The target is a Sortilin N-terminal domain-containing protein from a Chloroflexota bacterium, possibly just one domain of it.

Target sequence: MNVVVVDPRNPKNVFAAGIAGVFRSNDAGLNWESKSNGLENAAIVALAQNPTKPDTLFASTENGKIFRSDDGAQSWQFVSAGETK

Starting nanobody (VHH), numbered sequentially along the chain: EVQLVESGGGLVRAGGSLRLSCAASLRSSSILITAMGWFRQDPGKEREFVAAINWLTGITSYPDSVKGRFTISKDNARNAVYLQMNNLKPEDTAVYYCAVRIFDLAREKVLDYWGQGTQVTVSS

Co-folded model of the target and the binder:
């Protein structure tokens, strides 16, 4: 499953996430760079960007863990374990 | 990884219209379509860009030779792109190729795939 988030203030800034982690594009999806520093080796099932703070993102893994970035996905910090079902 | 199925070509008189369709079949859930478009080619000549649409932004692009006459659009649910060709001229006669750009998240690669082409012939 792939998740895509387009920055509402800059549509060339796009994040995608899935089985191999988080990726960012600065050219509207034509080229991509890995942005998974600090994430576990697990598929990302959800990704959200704060619409008023575009450098703040949240990612959740298939294992129910939630990670936060405050630097535009350059690095990720574990913040909580969600309920697993 | 990706199969493209083109349709809609044929023979039309100058001034007429045709609508080309192209659908992408993805073999993996790790593939993200990022752009689709159309190119055309006469025998023995280089391929000419005709139209493209960015899948993520919806922004379209055309060369001057077709601007105002051709319109590209997409259907996200079908992974399909369409080319509406109006006011066709004999110089629009060519084989039209669909192309798709994807990002394979699992392999971390940008890849392009091409259709086999559909003939468009515009008679005087």
């Amino acid at each position: 499953m792939n998740v895509v988030v387009v920055d509402p203030r800059n549509p060339k800034n796009v994040f995608a996430a899935g089985i191999a982690g988080v990726f960012r594009s600065n050219d509207a999806g034509l080229n991509w760079e890995s942005k998974s520093n600090g994430l576990e080796n697990a598929a990302i099932v959800a990704l959200a960007q704060n619409p008023t703070k575009p450098d703040t993102l949240f990612a959740s893994t298939e294992n129910g863990k939630i990670f936060r970035s405050d630097d535009g996905a350059q690095s990720w910090q574990f913040v909580s374990a969600g309920e697993t079902k | 990884e990706v199969q493209l199925v083109e349709s809609g070509g044929g023979l039309v008189r100058a001034g007429g219209s045709l609508r080309l369709s192209c659908a992408a079949s993805l073999r993996s859930s790790s593939i993200l379509i990022t752009a689709m478009g159309w190119f055309r080619q006469d025998p023995g000549k280089e391929r000419e860009f005709v139209a493209a649409i960015n899948w993520l932004t919806g922004i379209t692009s055309y060369p001057d030779s077709v601007k105002g006459r051709f319109t590209i659009s997409k259907d996200n649910a079908r992974n399909a792109v369409y080319l509406q060709m109006n006011n066709l001229k004999p110089e629009d006669t060519a084989v039209y190729y669909c192309a798709v750009r994807i990002f394979d998240l699992a392999r971390e690669k940008v890849l392009d795939y091409w259709g086999q082409g559909t003939q468009v012939t515009v008679s005087s």

All structures and binding effects described here are computed predictions, and none has been measured.

## Round 1: N54W

The starting design is the first reference, and its CDR2 residue N54 hydrogen-bonds to the backbone of target A28. With N54W, the nanobody is predicted to bind much more weakly. The model finds no reliable binding pose, probably because a bulky indole cannot reproduce the small amide's bond in the same space.

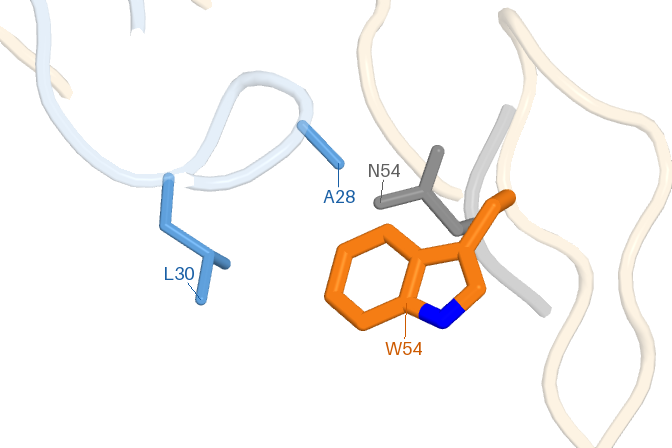
N54W near target A28 and L30, with the old side chain in gray, the new one in orange and target residues in blue. Throughout, dashed lines are the polar contacts of just the one model drawn; the text goes by what most predictions agree on, which may be fewer bonds.

## Round 2: F103E

Binder F103, in CDR3, rests against target F23 and W32. F103E is computed to be strongly unfavorable, and the binding geometry becomes uncertain. Glutamate likely gives up the aromatic packing while putting a charge where it would be poorly solvated.

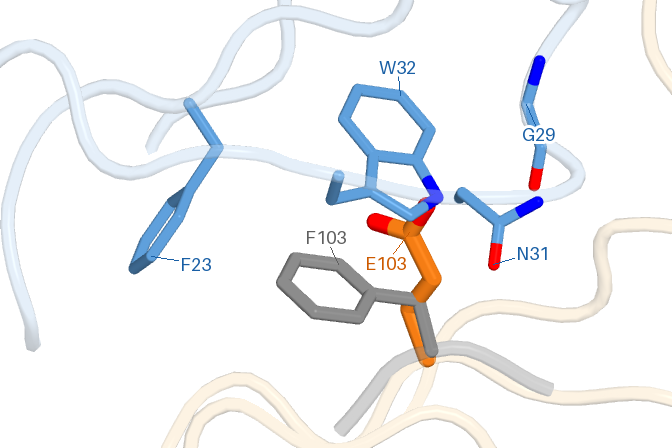
F103E laid onto the earlier design's pose, with target F23, G29, N31 and W32.

## Round 3: L105P

Further along CDR3, L105 fits against target A16, A17 and F23. The L105P variant is expected to be a weaker binder. Proline keeps only the F23 contact, and the backbone hydrogen bond to target N2 shifts from binder S29 to S30. The short ring presumably cannot reach as far as leucine does.

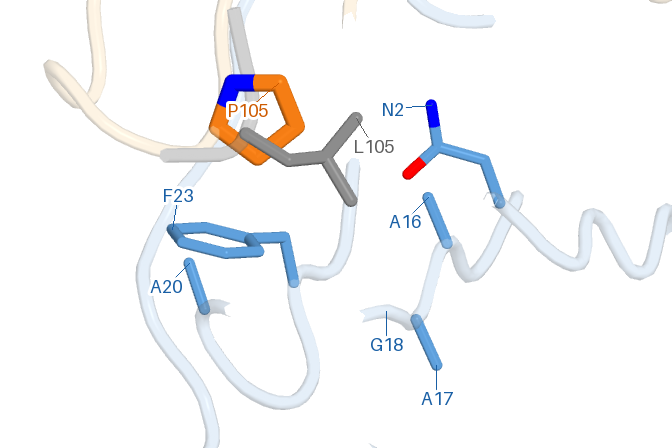
L105P among target N2, A16, A17, G18, A20 and F23.

## Round 4: L105Y

L105Y puts tyrosine in place of the same leucine, which touches target A16, A17 and F23. By the model, this variant is far less likely to bind. No convincing complex emerges, suggesting that the site cannot accommodate a long, rigid ring.

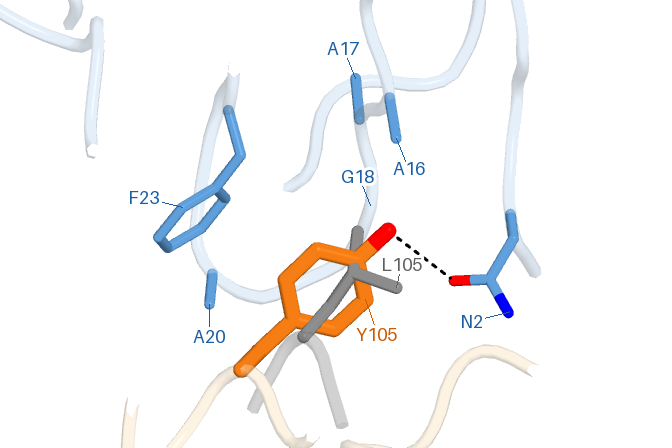
L105Y with target N2, A16, A17, G18, A20 and F23.

## Round 5: A35S/F103W

Binder A35 only grazes target L30, while binder F103 lies against target F23 and W32. Together, A35S/F103W is predicted to be severely damaging, leaving no dependable pose. Tryptophan may be too large for the space phenylalanine fills, but the serine's share cannot be separated out.

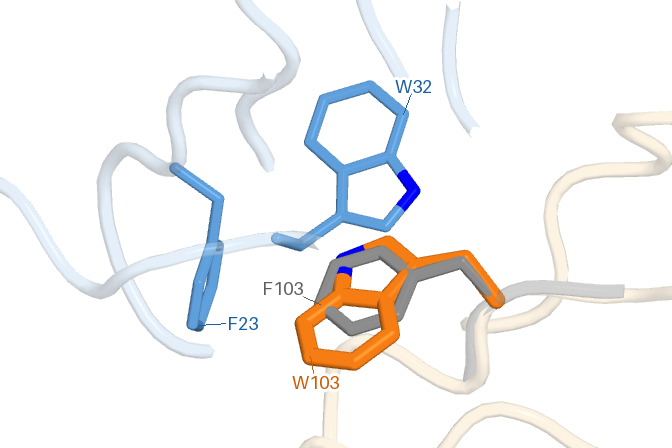
F103W beside target F23 and W32.

## Round 6: T34R

T34, in CDR1, hydrogen-bonds to the backbone of target G29 and touches both G29 and W32. T34R is expected to make a much weaker binder. The model cannot place it with confidence, and a long, charged arginine plausibly has no room where threonine sits close to the target backbone.

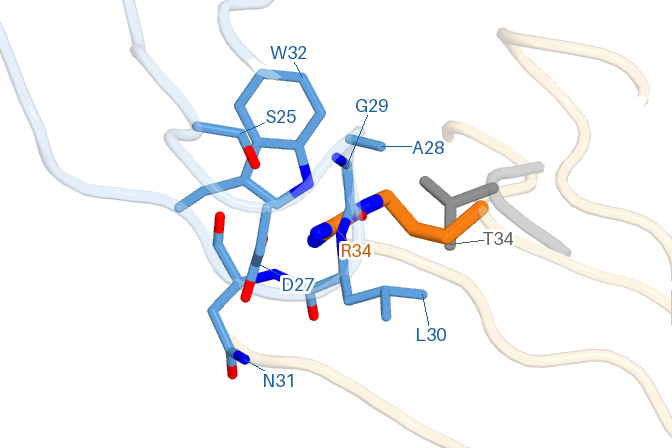
T34R laid onto the earlier design's pose, near target A28, G29, L30 and W32.

## Round 7: I31L/T57N

Binder I31 makes a backbone hydrogen bond to target N2, and binder T57 leans on target P11. The I31L/T57N pair is predicted to bind more tightly and becomes the reference.

L31 keeps the bond to N2. N57 still touches P11 and adds a hydrogen bond to its backbone, while binder T34 loses its bond and packing with target G29. The new amide bond is an appealing explanation, though neither replacement is tested alone.

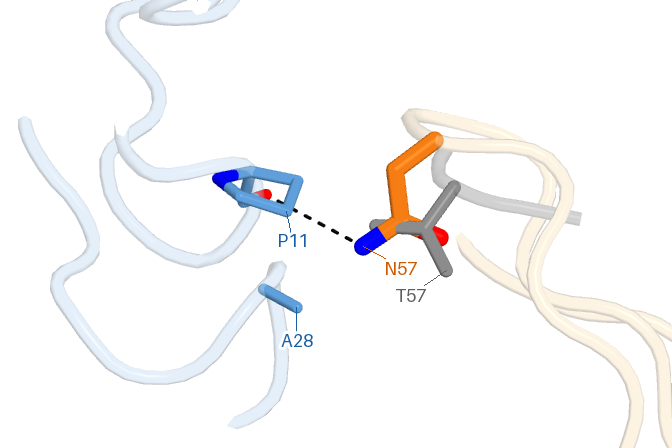
T57N next to target P11 and A28.

## Round 8: I59H/L105F

In the new reference, binder I59 brushes target P11, and binder L105 contacts target N2, A17 and F23. I59H/L105F is computed to be highly unfavorable, with no trustworthy pose. This echoes the tyrosine result and suggests that an aromatic ring fits poorly at 105, although the histidine may also contribute.

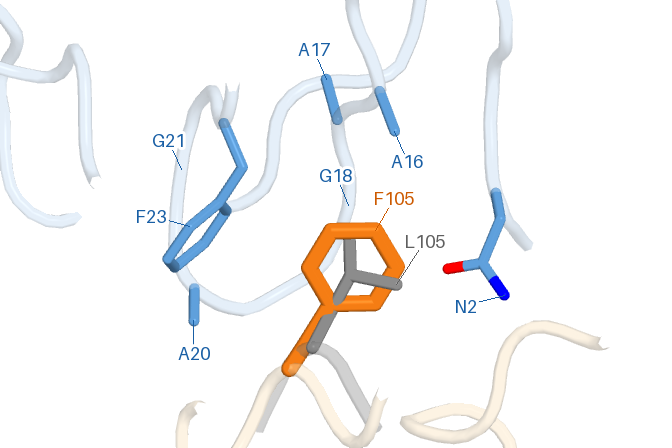
L105F surrounded by target N2, A16, A17, G18, A20, G21 and F23.

## Round 9: S29H

Binder S29 forms a backbone hydrogen bond with target N2. S29H is predicted to be tolerated, with essentially no change, so the reference keeps serine. Histidine preserves the bond, as might be expected when the interaction depends little on the side chain.

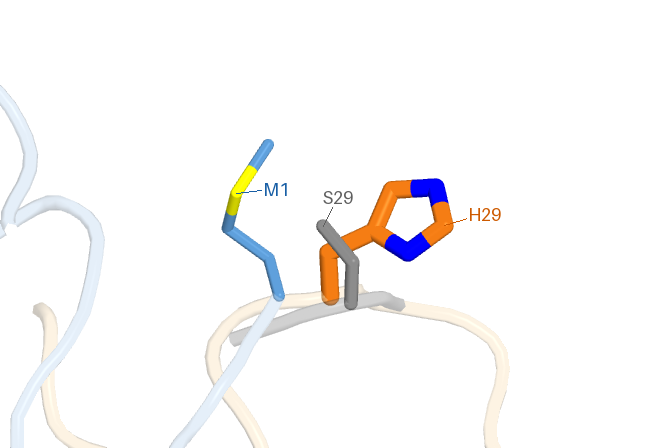
S29H near target M1.

## Round 10: L105V

L105V shortens the binder leucine that touches target N2, A17 and F23. The model finds the variant far less likely to bind and gives it no clear pose. Valine is hydrophobic too, but it branches closer to the backbone. Since both smaller and larger residues fare badly, the site seems to need leucine's particular shape.

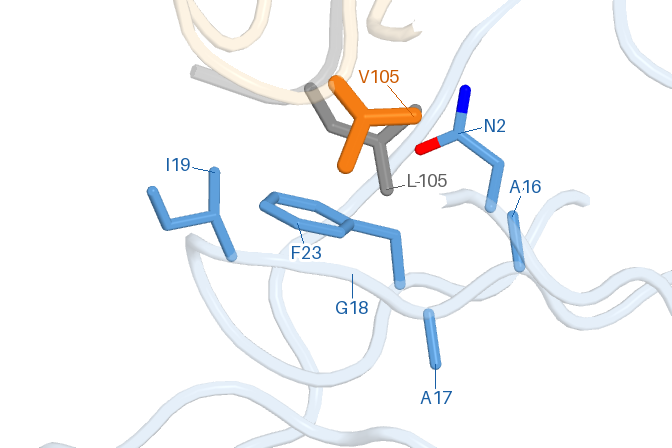
L105V with target N2, A16, A17, G18, I19 and F23.

## Round 11: L31W/E108Y

Binder L31 holds a backbone hydrogen bond to target N2, and binder E108 lies along target F23. With L31W/E108Y, the nanobody is predicted to bind more weakly.

Y108 touches target F23, W32 and E33 and hydrogen-bonds to the backbone of W32 and S34, whereas W31 loses its bond and hardly reaches N2. That loss may outweigh the gains, but either replacement could be responsible. A broader set of contacts does not guarantee a better design.

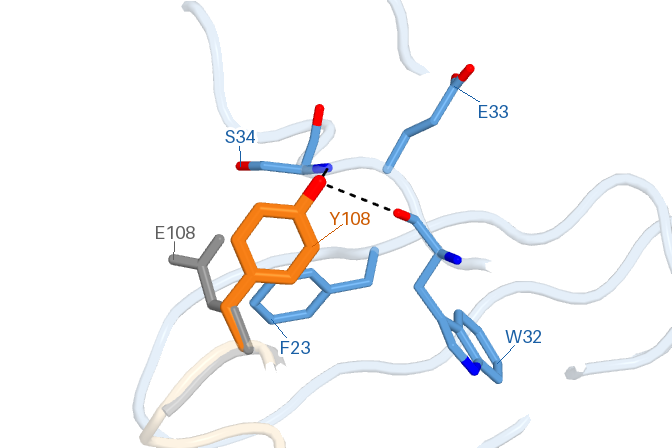
E108Y alongside target F23, W32, E33 and S34.

## Round 12: L31K

L31K alone replaces the binder leucine whose backbone bonds to target N2. It is predicted to be damaging. The bond survives, so the contacts do not explain the decline. Leucine may help shape CDR1 in a way that lysine does not.

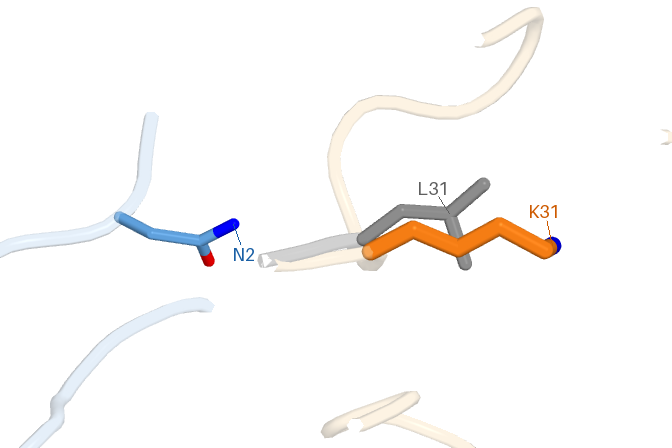
L31K beside target N2.

## Round 13: L31Y/N57V

L31Y/N57V changes two hydrogen-bonding binder residues: L31, bonded to target N2, and N57, which touches target P11 and bonds to its backbone. The result is expected to be a weaker binder.

Y31 makes only faint contact with N2, and V57 touches target P11 and A28 without a hydrogen bond. Binder T34 regains its bond and packing with target G29, while binder L56 loses target V14. The missing bonds at 31 and 57 are plausible causes, though their effects cannot be told apart.

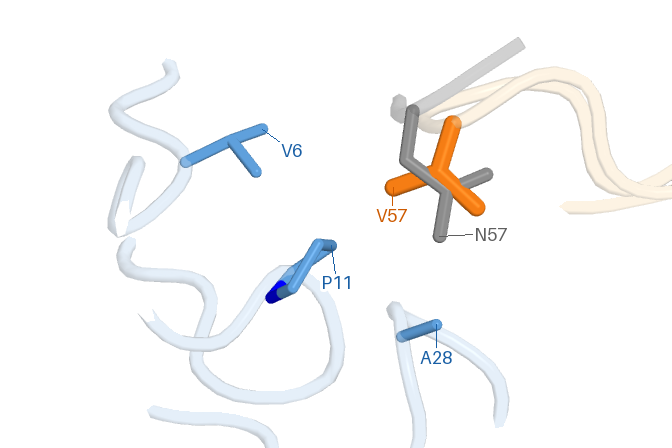
N57V with target V6, P11 and A28.

## Round 14: L32I

Binder L32 nestles against target V4 and W32. L32I is computed to be very unfavorable. Isoleucine touches target N2 and V4 but no longer W32, and binder L105 trades target N2 for G18, I19 and A20. Moving one methyl branch apparently costs the tryptophan contact and shifts the fit of CDR3 as well.

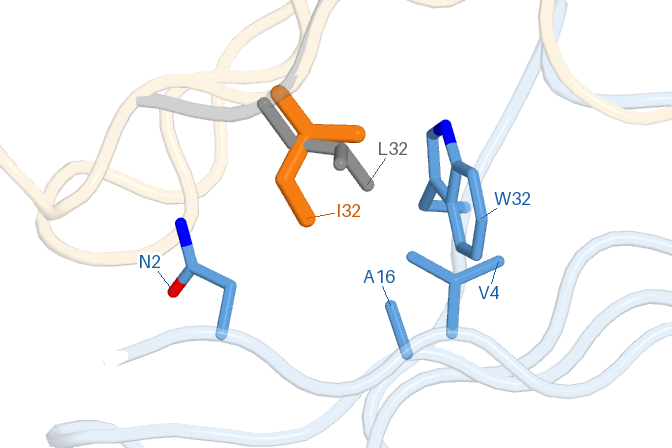
L32I among target N2, V4, A16 and W32.

## Round 15: S29L/F103E

Binder S29 has its backbone bond to target N2, and binder F103 sits against target F23 and W32. S29L/F103E is far less likely to bind, by the model, and yields no credible pose. F103E alone had a similar effect on the starting design, so this says little about leucine at 29.

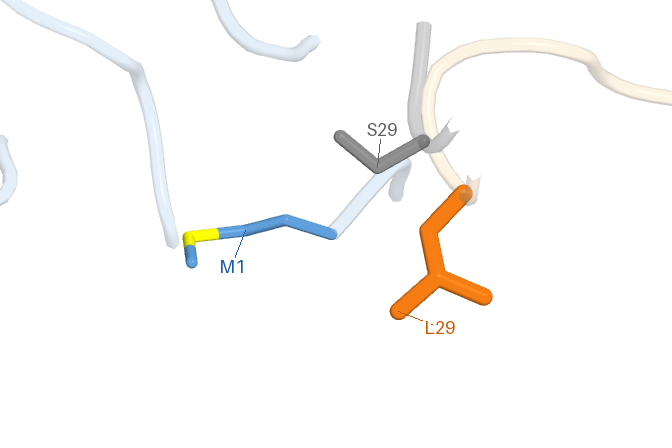
S29L laid onto the earlier design's pose, near target M1.

## Round 16: D112E

D112, in the binder's CDR3, has no consistent contact with the target. D112E is predicted to be advantageous and is carried forward in the new reference. E112 makes no stable target contact either, so the interface offers no explanation. The same charge on a longer side chain might support the loop's conformation.

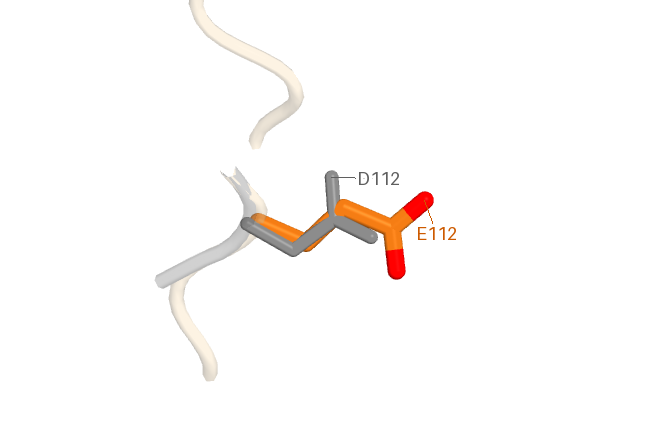
D112E, with no target residue close enough to be drawn.

## Round 17: A106S

Binder A106 lightly touches target I19 and A20. A106S leaves predicted binding about the same, and the reference retains alanine. Serine just skims A20, suggesting a peripheral position where an added hydroxyl matters little.

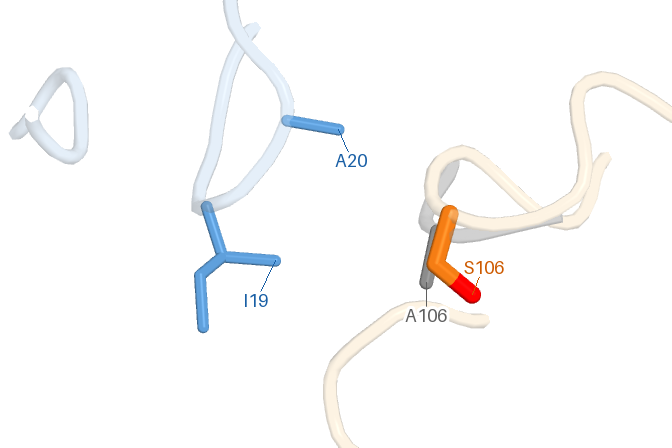
A106S near target I19 and A20.

## Round 18: A35E

In the current reference, binder A35 has no persistent target contact. The A35E variant is predicted to bind more tightly and becomes the reference. E35 also lacks a lasting contact with the target, so any benefit is presumably indirect, perhaps through the arrangement of neighboring binder loops.

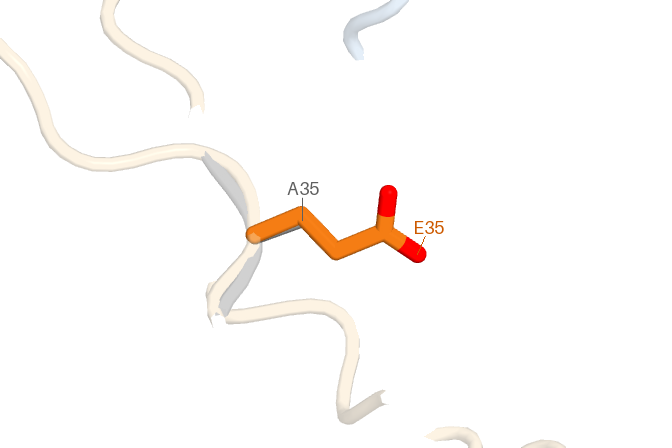
A35E, with no target residue near enough to be shown.

## What the predictions favor

The best design overall carries I31L/A35E/T57N/D112E. It is predicted to bind much more tightly than the starting nanobody, and its interface is modelled with confidence.

Final sequence: EVQLVESGGGLVRAGGSLRLSCAASLRSSSLLITEMGWFRQDPGKEREFVAAINWLNGITSYPDSVKGRFTISKDNARNAVYLQMNNLKPEDTAVYYCAVRIFDLAREKVLEYWGQGTQVTVSS

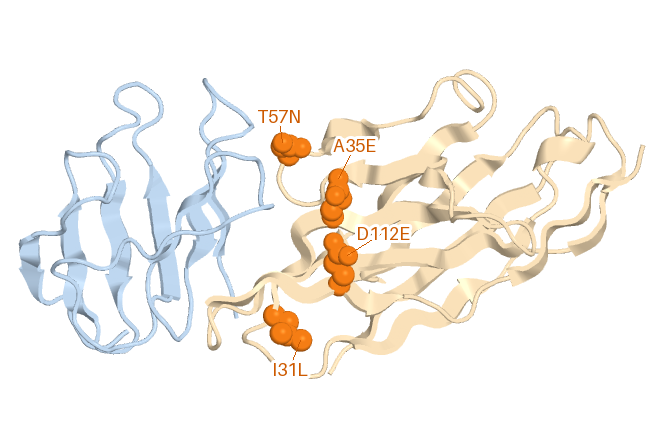
The whole final complex, with the target in pale blue, the binder in pale orange and side chains that differ from the start as orange spheres.

The predictions favor closely fitted hydrophobic side chains around target F23 and W32. Binder F103 meets both, L32 covers target V4 and W32, and L105 fits against target N2, A17 and F23. Binder L56 extends this patch over target V4, V14 and W32, while E108 flanks target F23, and I59 and R101 touch target P11 and L30, respectively.

Around that patch, the model favors small amides that reach the target backbone: binder N54 to A28 and binder N57 to P11. Binder S29 and L31 add backbone hydrogen bonds to target N2. Leucine fares best of the residues tried at 31, while 29 accepts histidine and 106 accepts serine. Glutamate is favored at binder positions 35 and 112, despite making no steady contact.

The changes to avoid, by these predictions, are a charge like glutamate at binder position 103, tryptophan at 54, arginine at 34, and lysine or probably large aromatics at 31. The leucines at 32 and 105 are best left in place, since even isoleucine at the first or valine at the second sharply weakens predicted binding.